# Editing a minibinder against RimM

The target is ribosome maturation factor RimM from Chromatiales.

Target sequence: MTASTGPVDPVVIAQLGRPYGIKGWVWLQVFTRPVDNIKRYREVYLRDDRGQARPARIEKLTVHPKGVTAKFAGVEDRTAVEQLGRAEIVVGRDALPPTGPEEYYWRDLIGCEVVHVSGQTLGQVRDMLETGANDVLVVDGDRERLIPFLPDDVIRGVDLDARRIEVDWDPEF

Starting binder: QSFFERTEELIDRLLARFGDRMTARQRKLFAAQVRIMAYQEGVAEVEREFRDESTFLRILGKLEESDRRRQ

Predicted complex (target, then binder):
Amino acid sequence: MTASTGPVDPVVIAQLGRPYGIKGWVWLQVFTRPVDNIKRYREVYLRDDRGQARPARIEKLTVHPKGVTAKFAGVEDRTAVEQLGRAEIVVGRDALPPTGPEEYYWRDLIGCEVVHVSGQTLGQVRDMLETGANDVLVVDGDRERLIPFLPDDVIRGVDLDARRIEVDWDPEF
Amino acid sequence: QSFFERTEELIDRLLARFGDRMTARQRKLFAAQVRIMAYQEGVAEVEREFRDESTFLRILGKLEESDRRRQ
């Protein structure tokens, strides 16, 4: 039996992208919201595409205008970064801070049905975009809609059990 | 200068022109819409769209309607 080397009840908080430079830095696609919450996670797991997770430690993390880069302990050059591939950064749900319902992870939102406060169904979340200061839901319905993920102001409710998001964003935007 | 930096600079200029005609909530939502527009069309195209007030007034109207629903 393959031993479980990953956390209990894993939550994906980021995914590795391309190498950044030659000294072991790597671009991250960050799934935490706010994005800066990624800075709180030092002891994490890297999960490969086969589902095997290994402990890892984030030594440094830099938020750039173009995105986020990270440096993992023991990953010292581009070849080592390339060997990590597109691994996911995961933590156990117990490691998540005790936060209100306003913090959601991108993977939890994909596939949710989006409904306007008027009752109009707008479609399903296909993806999330980062536009700098805030994230945006990419909603796939009768047409593609981009809806800012701004808790309370735009996002009126998220029910992950029902897979449903209620929004107050004009459907004709 | 990055795309995101150019977008935020555009927003700063638009808020300097129009911000006193909006509430704090409306300014936040206006900025969010401008970010979407910049992503879709590019910063230069969006800046051109705001040269007269028609685009601003259309967006403000939608934000005012949202405000009325919350009262």
């Amino acid at each position: 039996m393959t031993a479980s080397t990953g956390p209990v009840d894993p939550v994906v908080i980021a995914q590795l992208g391309r190498p950044y430079g030659i000294k072991g830095w790597v671009w991250l696609q960050v799934f935490t919201r706010p994005v800066d919450n990624i800075k709180r996670y030092r002891e994490v797991y890297l999960r490969d595409d086969r589902g095997q997770a290994r402990p890892a430690r984030i030594e440094k993390l830099t938020v750039h205008p173009k995105g986020v880069t990270a440096k993992f302990a023991g990953v010292e050059d581009r070849t080592a970064v390339e060997q990590l591939g597109r691994a996911e950064i995961v933590v156990g749900r117990d490691a998540l801070p005790p936060t209100g319902p306003e913090e959601y992870y991108w993977r939890d939102l994909i596939g949710c049905e989006v409904v306007h406060v008027s009752g109009q169904t707008l479609g399903q979340v296909r993806d999330m975009l980062e536009t700098g200061a805030n994230d945006v839901l990419v909603v796939d319905g009768d047409r593609e809609r981009l809806i800012p993920f701004l808790p309370d102001d735009v996002i009126r409710g998220v029910d992950l059990d029902a897979r449903r998001i209620e929004v107050d964003w004009d459907p004709e935007f | 200068q990055s795309f995101f930096e150019r977008t935020e600079e555009l927003i700063d200029r638009l808020l300097a022109r129009f911000g006193d005609r909006m509430t704090a909530r409306q300014r936040k939502l206006f900025a969010a819409q401008v970010r979407i527009m910049a992503y879709q069309e590019g910063v230069a195209e969006v800046e051109r769209e705001f040269r007269d007030e028609s685009t601003f007034l259309r967006i403000l109207g939608k934000l005012e309607e949202s405000d009325r629903r919350r009262q």

All structures and binding outcomes here are computational predictions, and none has been measured.

## I36Y/I59H/R69W

Q: Binder I36 rests against target V136, L146 and P148, I59 meets target F173, and R69 touches target V117 while pairing with D168. How does I36Y/I59H/R69W fare?

A: It is a far poorer predicted binder than the starting design, which remains the incumbent. No reliable pose emerges. Tyrosine may crowd the hydrophobic patch and tryptophan cannot form the salt bridge, but their effects are inseparable.

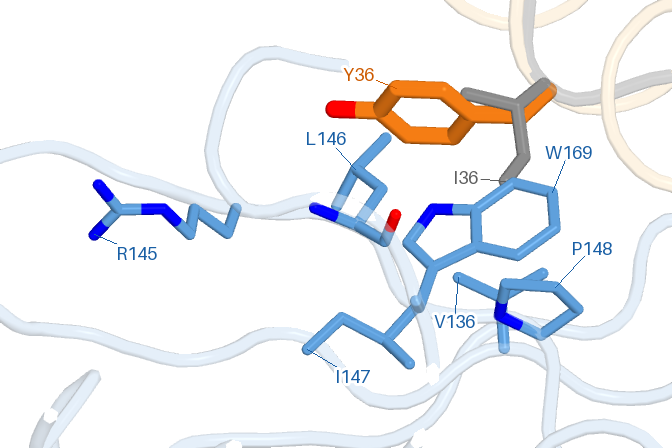
I36Y near target V136, L146 and P148, overlaid on the earlier pose, with the old side chain gray, the new orange and target residues blue. Only one of the repeated predictions is pictured each time, with dashes for its possible hydrogen bonds; the text goes by what most predictions agree on, which may be fewer bonds.

## E8D/A32Q/R70K

Q: Binder E8 grazes target A133, A32 lies against target P148, and R70 forms a salt bridge and backbone hydrogen bond with target D152. What does E8D/A32Q/R70K do?

A: Predicted binding is about unchanged, so the incumbent stays. In a shifted pose, Q32 touches target P148 and L150 and hydrogen-bonds to N134. K70 only skims target D152, and D8 has no stable partner. Gains and losses may cancel.

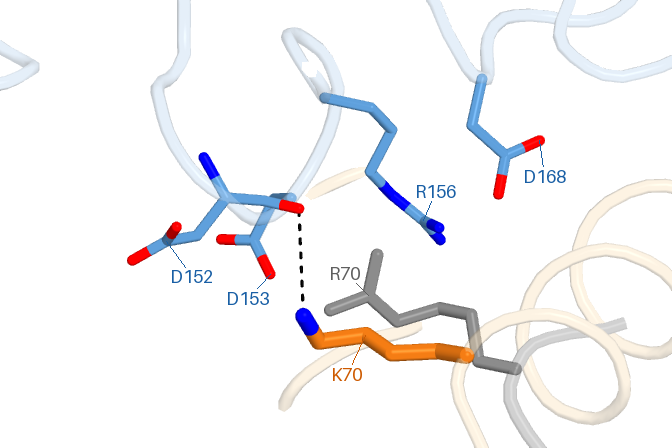
R70K beside target D152, D153 and R156.

## L63F/E65H/R69S

Q: In helix 4, binder L63 brushes target F173, E65 sits near the like-charged target D170, and R69 pairs with target D168. What follows from L63F/E65H/R69S?

A: The modelled interface deteriorates. The pose shifts, no new side chain holds a steady contact, and binder R70 loses its salt bridge to target D152. Losing these charge pairs plausibly loosens the helix.

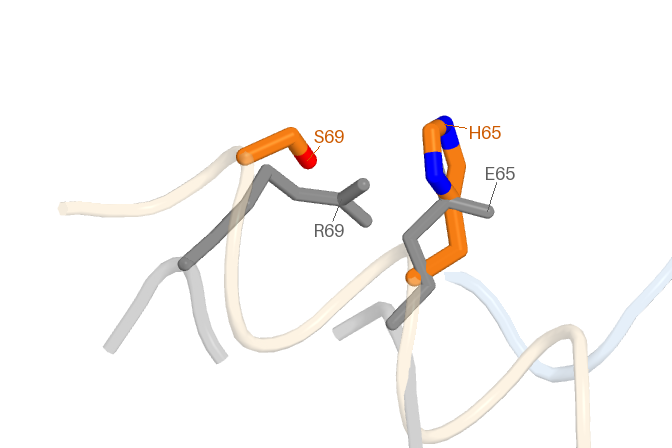
R69S and E65H, with the old binder overlaid on the new pose and no target residue close enough to draw.

## Y39L/K62Y

Q: Binder Y39 covers target L129 and L146, while K62 lies against target F173 and forms salt bridges with D170 and E172. How does Y39L/K62Y compare?

A: By the model, it is less likely to bind. L39 retains only target L146. Y62 still touches target D170 and F173, but its neutral ring cannot form salt bridges, a possible cost on this acidic loop.

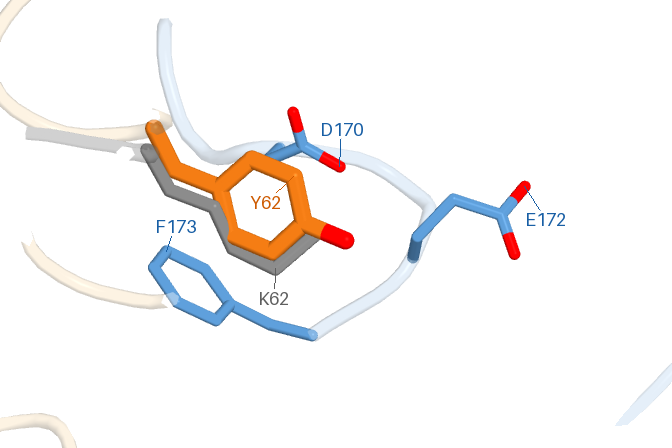
K62Y beside target D170, E172 and F173.

## Q33W/R70H

Q: Binder Q33, in helix 2, nestles against target W169 and F173, and R70 engages target D152. What happens with Q33W/R70H?

A: The variant is a poorer predicted binder. The pose shifts, taking W33 to target L129 and T131 and H70 to target R126. Binder I59 and K62 both leave target F173. Tryptophan may be too bulky for the original site, and mostly neutral histidine is a weak partner for aspartate.

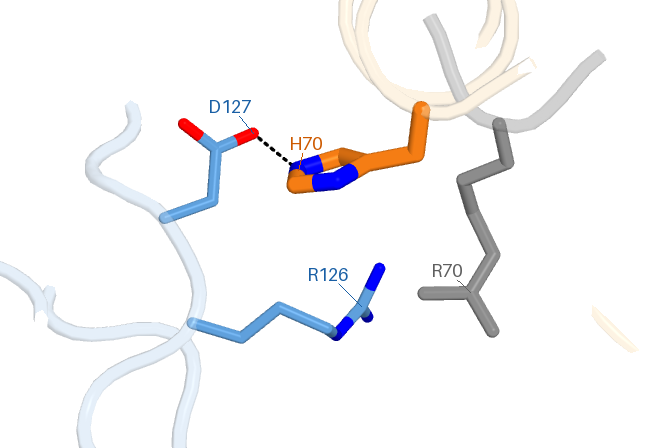
R70H near target R126 and D127, with the old binder overlaid on the new pose.

## F4N/K62F/R70E

Q: Binder F4, in helix 1, leans on target T131 and G132, while K62 and R70 pair with target acids. What is the effect of F4N/K62F/R70E?

A: The modelled interface deteriorates. The binder docks differently, with N4 at target F173, F62 at target E130 and G132, and E70 near the like-charged target D127. Removing one positive charge and reversing another probably disfavors the original, acidic site.

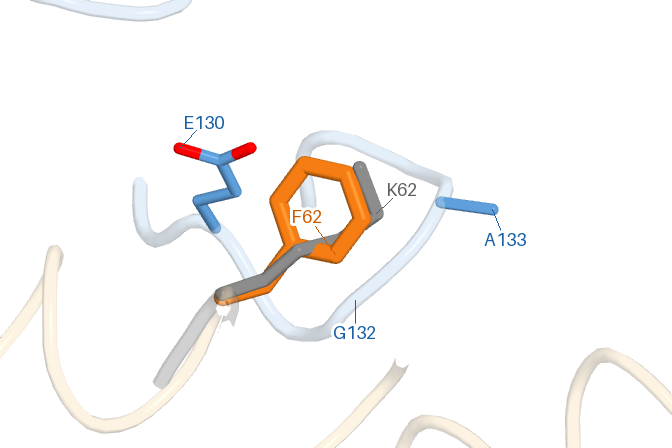
K62F near target E130, G132 and A133, with the old binder overlaid on the new pose.

## R25Y/E65D

Q: Binder R25, in helix 2, holds target D153 through a salt bridge and a backbone hydrogen bond, and E65 lies near target D170. Where does R25Y/E65D lead?

A: The model rates it less likely to bind. In a different pose, Y25 just reaches target L129 and D65 has no lasting contact. Since E65D preserves charge, losing the arginine is the likelier cause, though it is not tested alone.

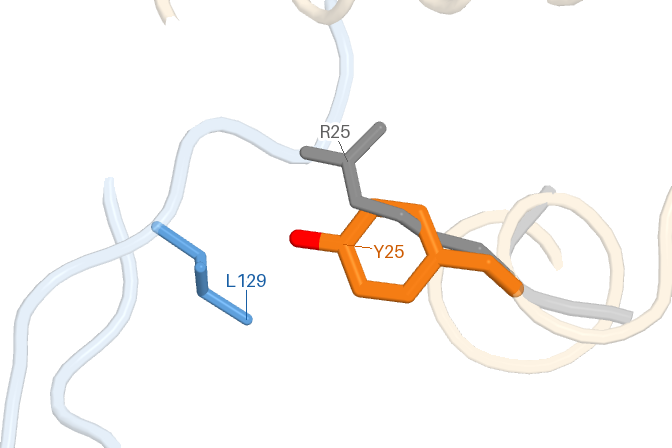
R25Y near target L129, with the old binder overlaid on the new pose.

## L29I/L63F

Q: Binder L29 lightly touches target L150, D153, V154 and W169, and L63 grazes target F173. How does L29I/L63F perform?

A: It is a poorer predicted binder. The binder adopts another pose, with I29 against target L129 and T131, and F63 also against T131. Isoleucine branches closer to the backbone and may fit the helix less well, but the contacts do not explain the move.

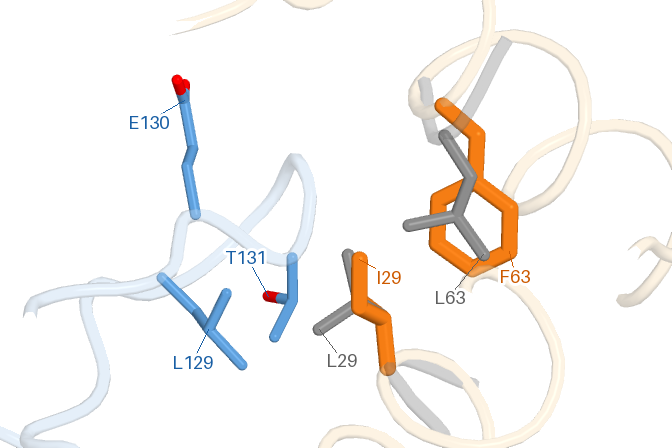
L29I and L63F near target L129, E130 and T131, with the old binder overlaid on the new pose.

## E8R/Q33Y/I36E

Q: Binder E8 skims target A133, Q33 meets target W169 and F173, and I36 occupies the target's V136, L146 and P148 patch. What comes of E8R/Q33Y/I36E?

A: This variant is much less likely to bind, by the model, and has no trustworthy pose. Burying glutamate against hydrophobic side chains is probably costly, although the other edits may contribute.

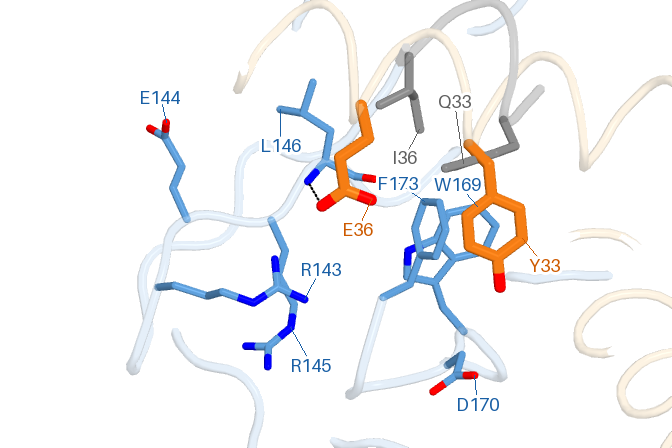
I36E and Q33Y near target L146, W169 and F173.

## D20G/R58D/L63F

Q: Binder D20, in a loop, and R58, in helix 4, have no steady target partners, while L63 brushes target F173. What does D20G/R58D/L63F do?

A: The modelled interface improves, and this variant becomes the incumbent. F63 settles against target W169 and F173, and binder L29 also rests on W169, although K62 loses its salt bridge to target D170. Aromatic packing may help, but L63F also appears in two poorer variants, so any benefit seems to depend on context. G20 and D58 make no stable contact and could act indirectly.

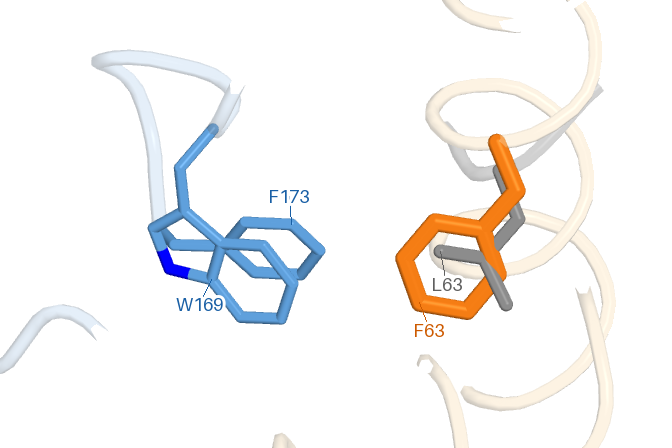
L63F beside target W169 and F173.

## F18Y/Y39L

Q: Binder F18, in helix 1, has no steady target contact, and Y39 covers target L129 and L146. How does F18Y/Y39L fare?

A: It is a better predicted binder and takes over as incumbent. Y18 has no stable partner, L39 only grazes target L129 and T131, and binder F4 loses target G132. These contacts do not explain the gain.

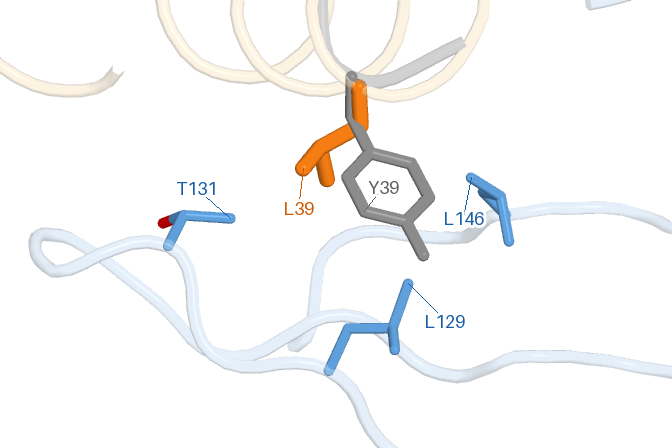
Y39L near target L129, T131 and L146.

## R35N/I36K/S66N

Q: Binder R35 touches target T131 and A133 and hydrogen-bonds to N134. I36 sits against target V136, L146, I147 and P148, and S66 hydrogen-bonds to target D168. What follows from R35N/I36K/S66N?

A: The modelled interface deteriorates sharply. The pose shifts, and K36 touches target L146 and F173, abandoning the rest of its patch. N35 hydrogen-bonds to target T131 instead, while N66 keeps the bond to target D168. As with glutamate, a charge at binder position 36 probably suits this nonpolar surface badly.

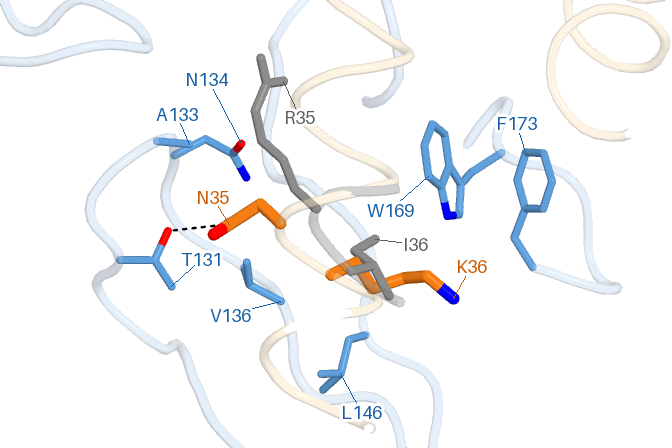
I36K and R35N near target T131, N134, V136 and L146.

## F4Y/L39R

Q: Binder F4 rests on target T131, and L39 skims target L129 and T131. How does F4Y/L39R compare?

A: It is a far poorer predicted binder. In a different pose, Y4 meets target E172 and F173, while R39 forms salt bridges with target D153 and D168. Arginine may favor those acids over its hydrophobic neighbors; new salt bridges need not compensate for a displaced interface.

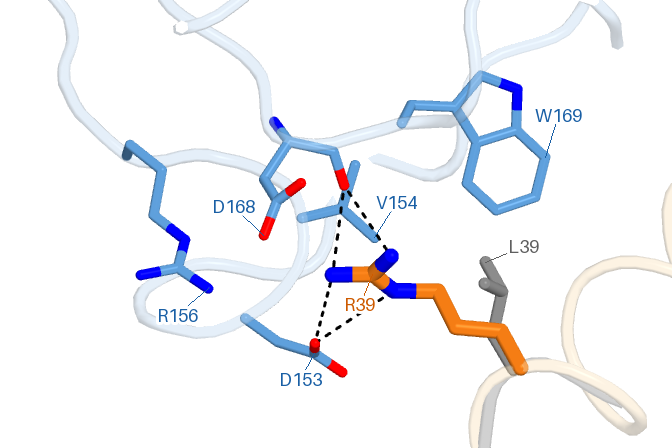
L39R near target D153, R156 and D168, with the old binder overlaid on the new pose.

## R25Q/A32G/Q40K

Q: Binder R25 grips target D153, A32 meets target P148, and Q40 lightly touches target L146. What happens with R25Q/A32G/Q40K?

A: Binding becomes much less likely, by the model. Q25 hardly reaches target D153, G32 loses its contact, and K40 lies against target L146. Binder R69 also loses its salt bridge to target D168. Glutamine lacks arginine's charge, and glycine removes a methyl group and can destabilize a helix, so either may contribute.

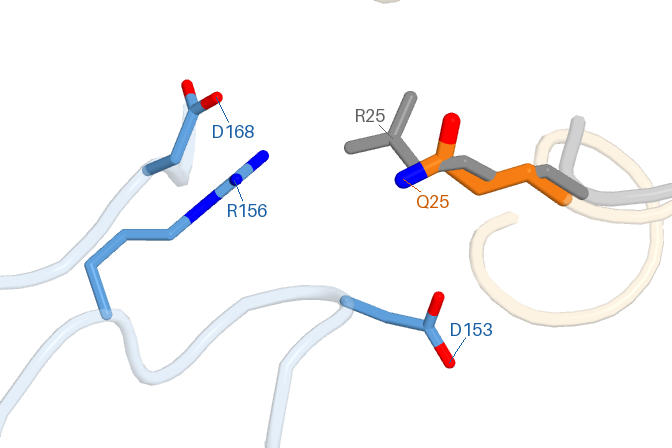
R25Q near target D153, R156 and D168.

## S2T/L39Y/E65A

Q: Binder S2, in a loop, has no steady target partner, L39 grazes target L129 and T131, and E65 sits near target D170. What is the effect of S2T/L39Y/E65A?

A: The modelled interface improves, giving a new incumbent. Y39 again covers target L129 and L146, and binder F4 regains target G132. T2 and A65 have no stable contacts. Alanine may relieve repulsion from target D170. The ring's contribution is uncertain, since the reverse edit also accompanies a gain.

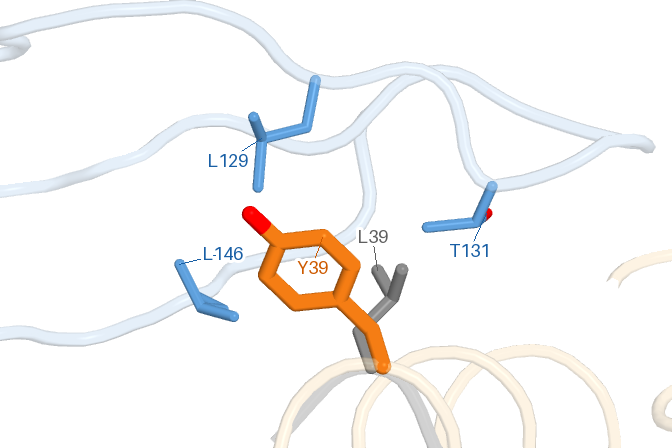
L39Y beside target L129, T131 and L146.

## Y39L/Q40R

Q: Binder Y39 lies against target L129 and L146, and Q40 also touches L146. Where does Y39L/Q40R lead?

A: Predicted binding holds about level, and the incumbent stays. R40 keeps target L146, forms a salt bridge with target E144 and hydrogen-bonds to the backbone of target D9 and P10. L39 touches target T131 and makes a backbone hydrogen bond with target V12. These additions may merely offset the lost ring packing.

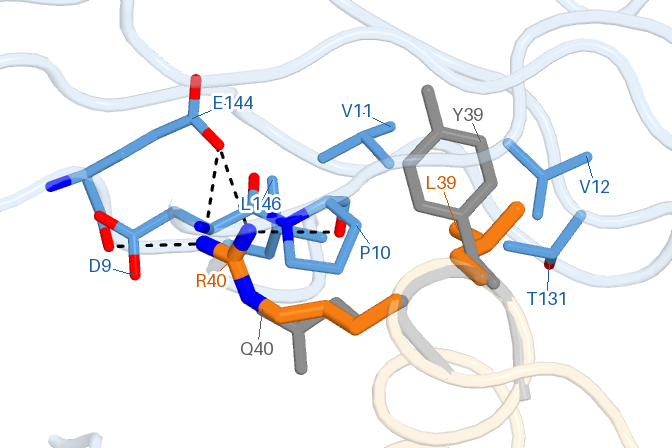
Q40R and Y39L near target D9, V12, T131, E144 and L146, with the old binder overlaid on the new pose.

## The best design

The last incumbent carries S2T/F18Y/D20G/R58D/L63F/E65A. It is a far better predicted binder than the start, with a confidently modelled interface.

Final binder: QTFFERTEELIDRLLARYGGRMTARQRKLFAAQVRIMAYQEGVAEVEREFRDESTFLDILGKFEASDRRRQ

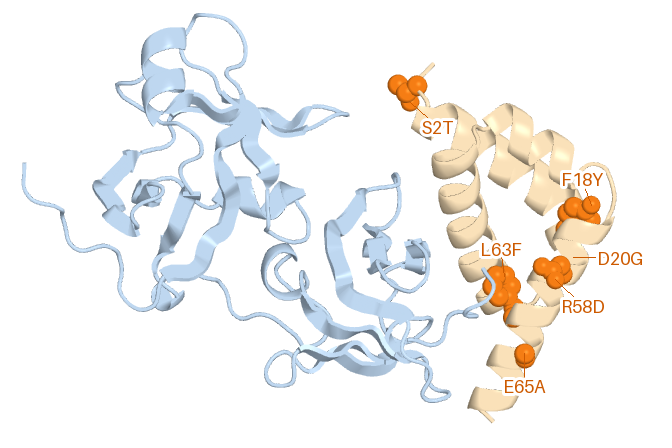
The final complex, with the target pale blue, the binder pale orange and side chains that differ from the start as orange spheres.

## What this target wants

The predictions favor a hydrophobic center bordered by positive charges, though no edit is tested alone. On helix 2, they favor isoleucine at binder position 36 against target V136, L146 and P148, with A32 alongside. Binder L29, Q33, I59 and aromatic F63 surround target W169 and F173. Position 39 accepts tyrosine or leucine near target L129, and binder F4 and R35 cover the target's T131 loop.

Around the rim, binder R25 and K28 pair with target D153, R69 with target D168, and R70 with target D152. Binder S66 hydrogen-bonds to target D168, K62 lies along the target's acidic D170 and E172, and neutral A65 avoids a like-charge encounter there.

The predictions argue against a charge or large ring at binder position 36, bulky aromatics at 33, arginine at 39, and removing the positive charges that face the target's acids.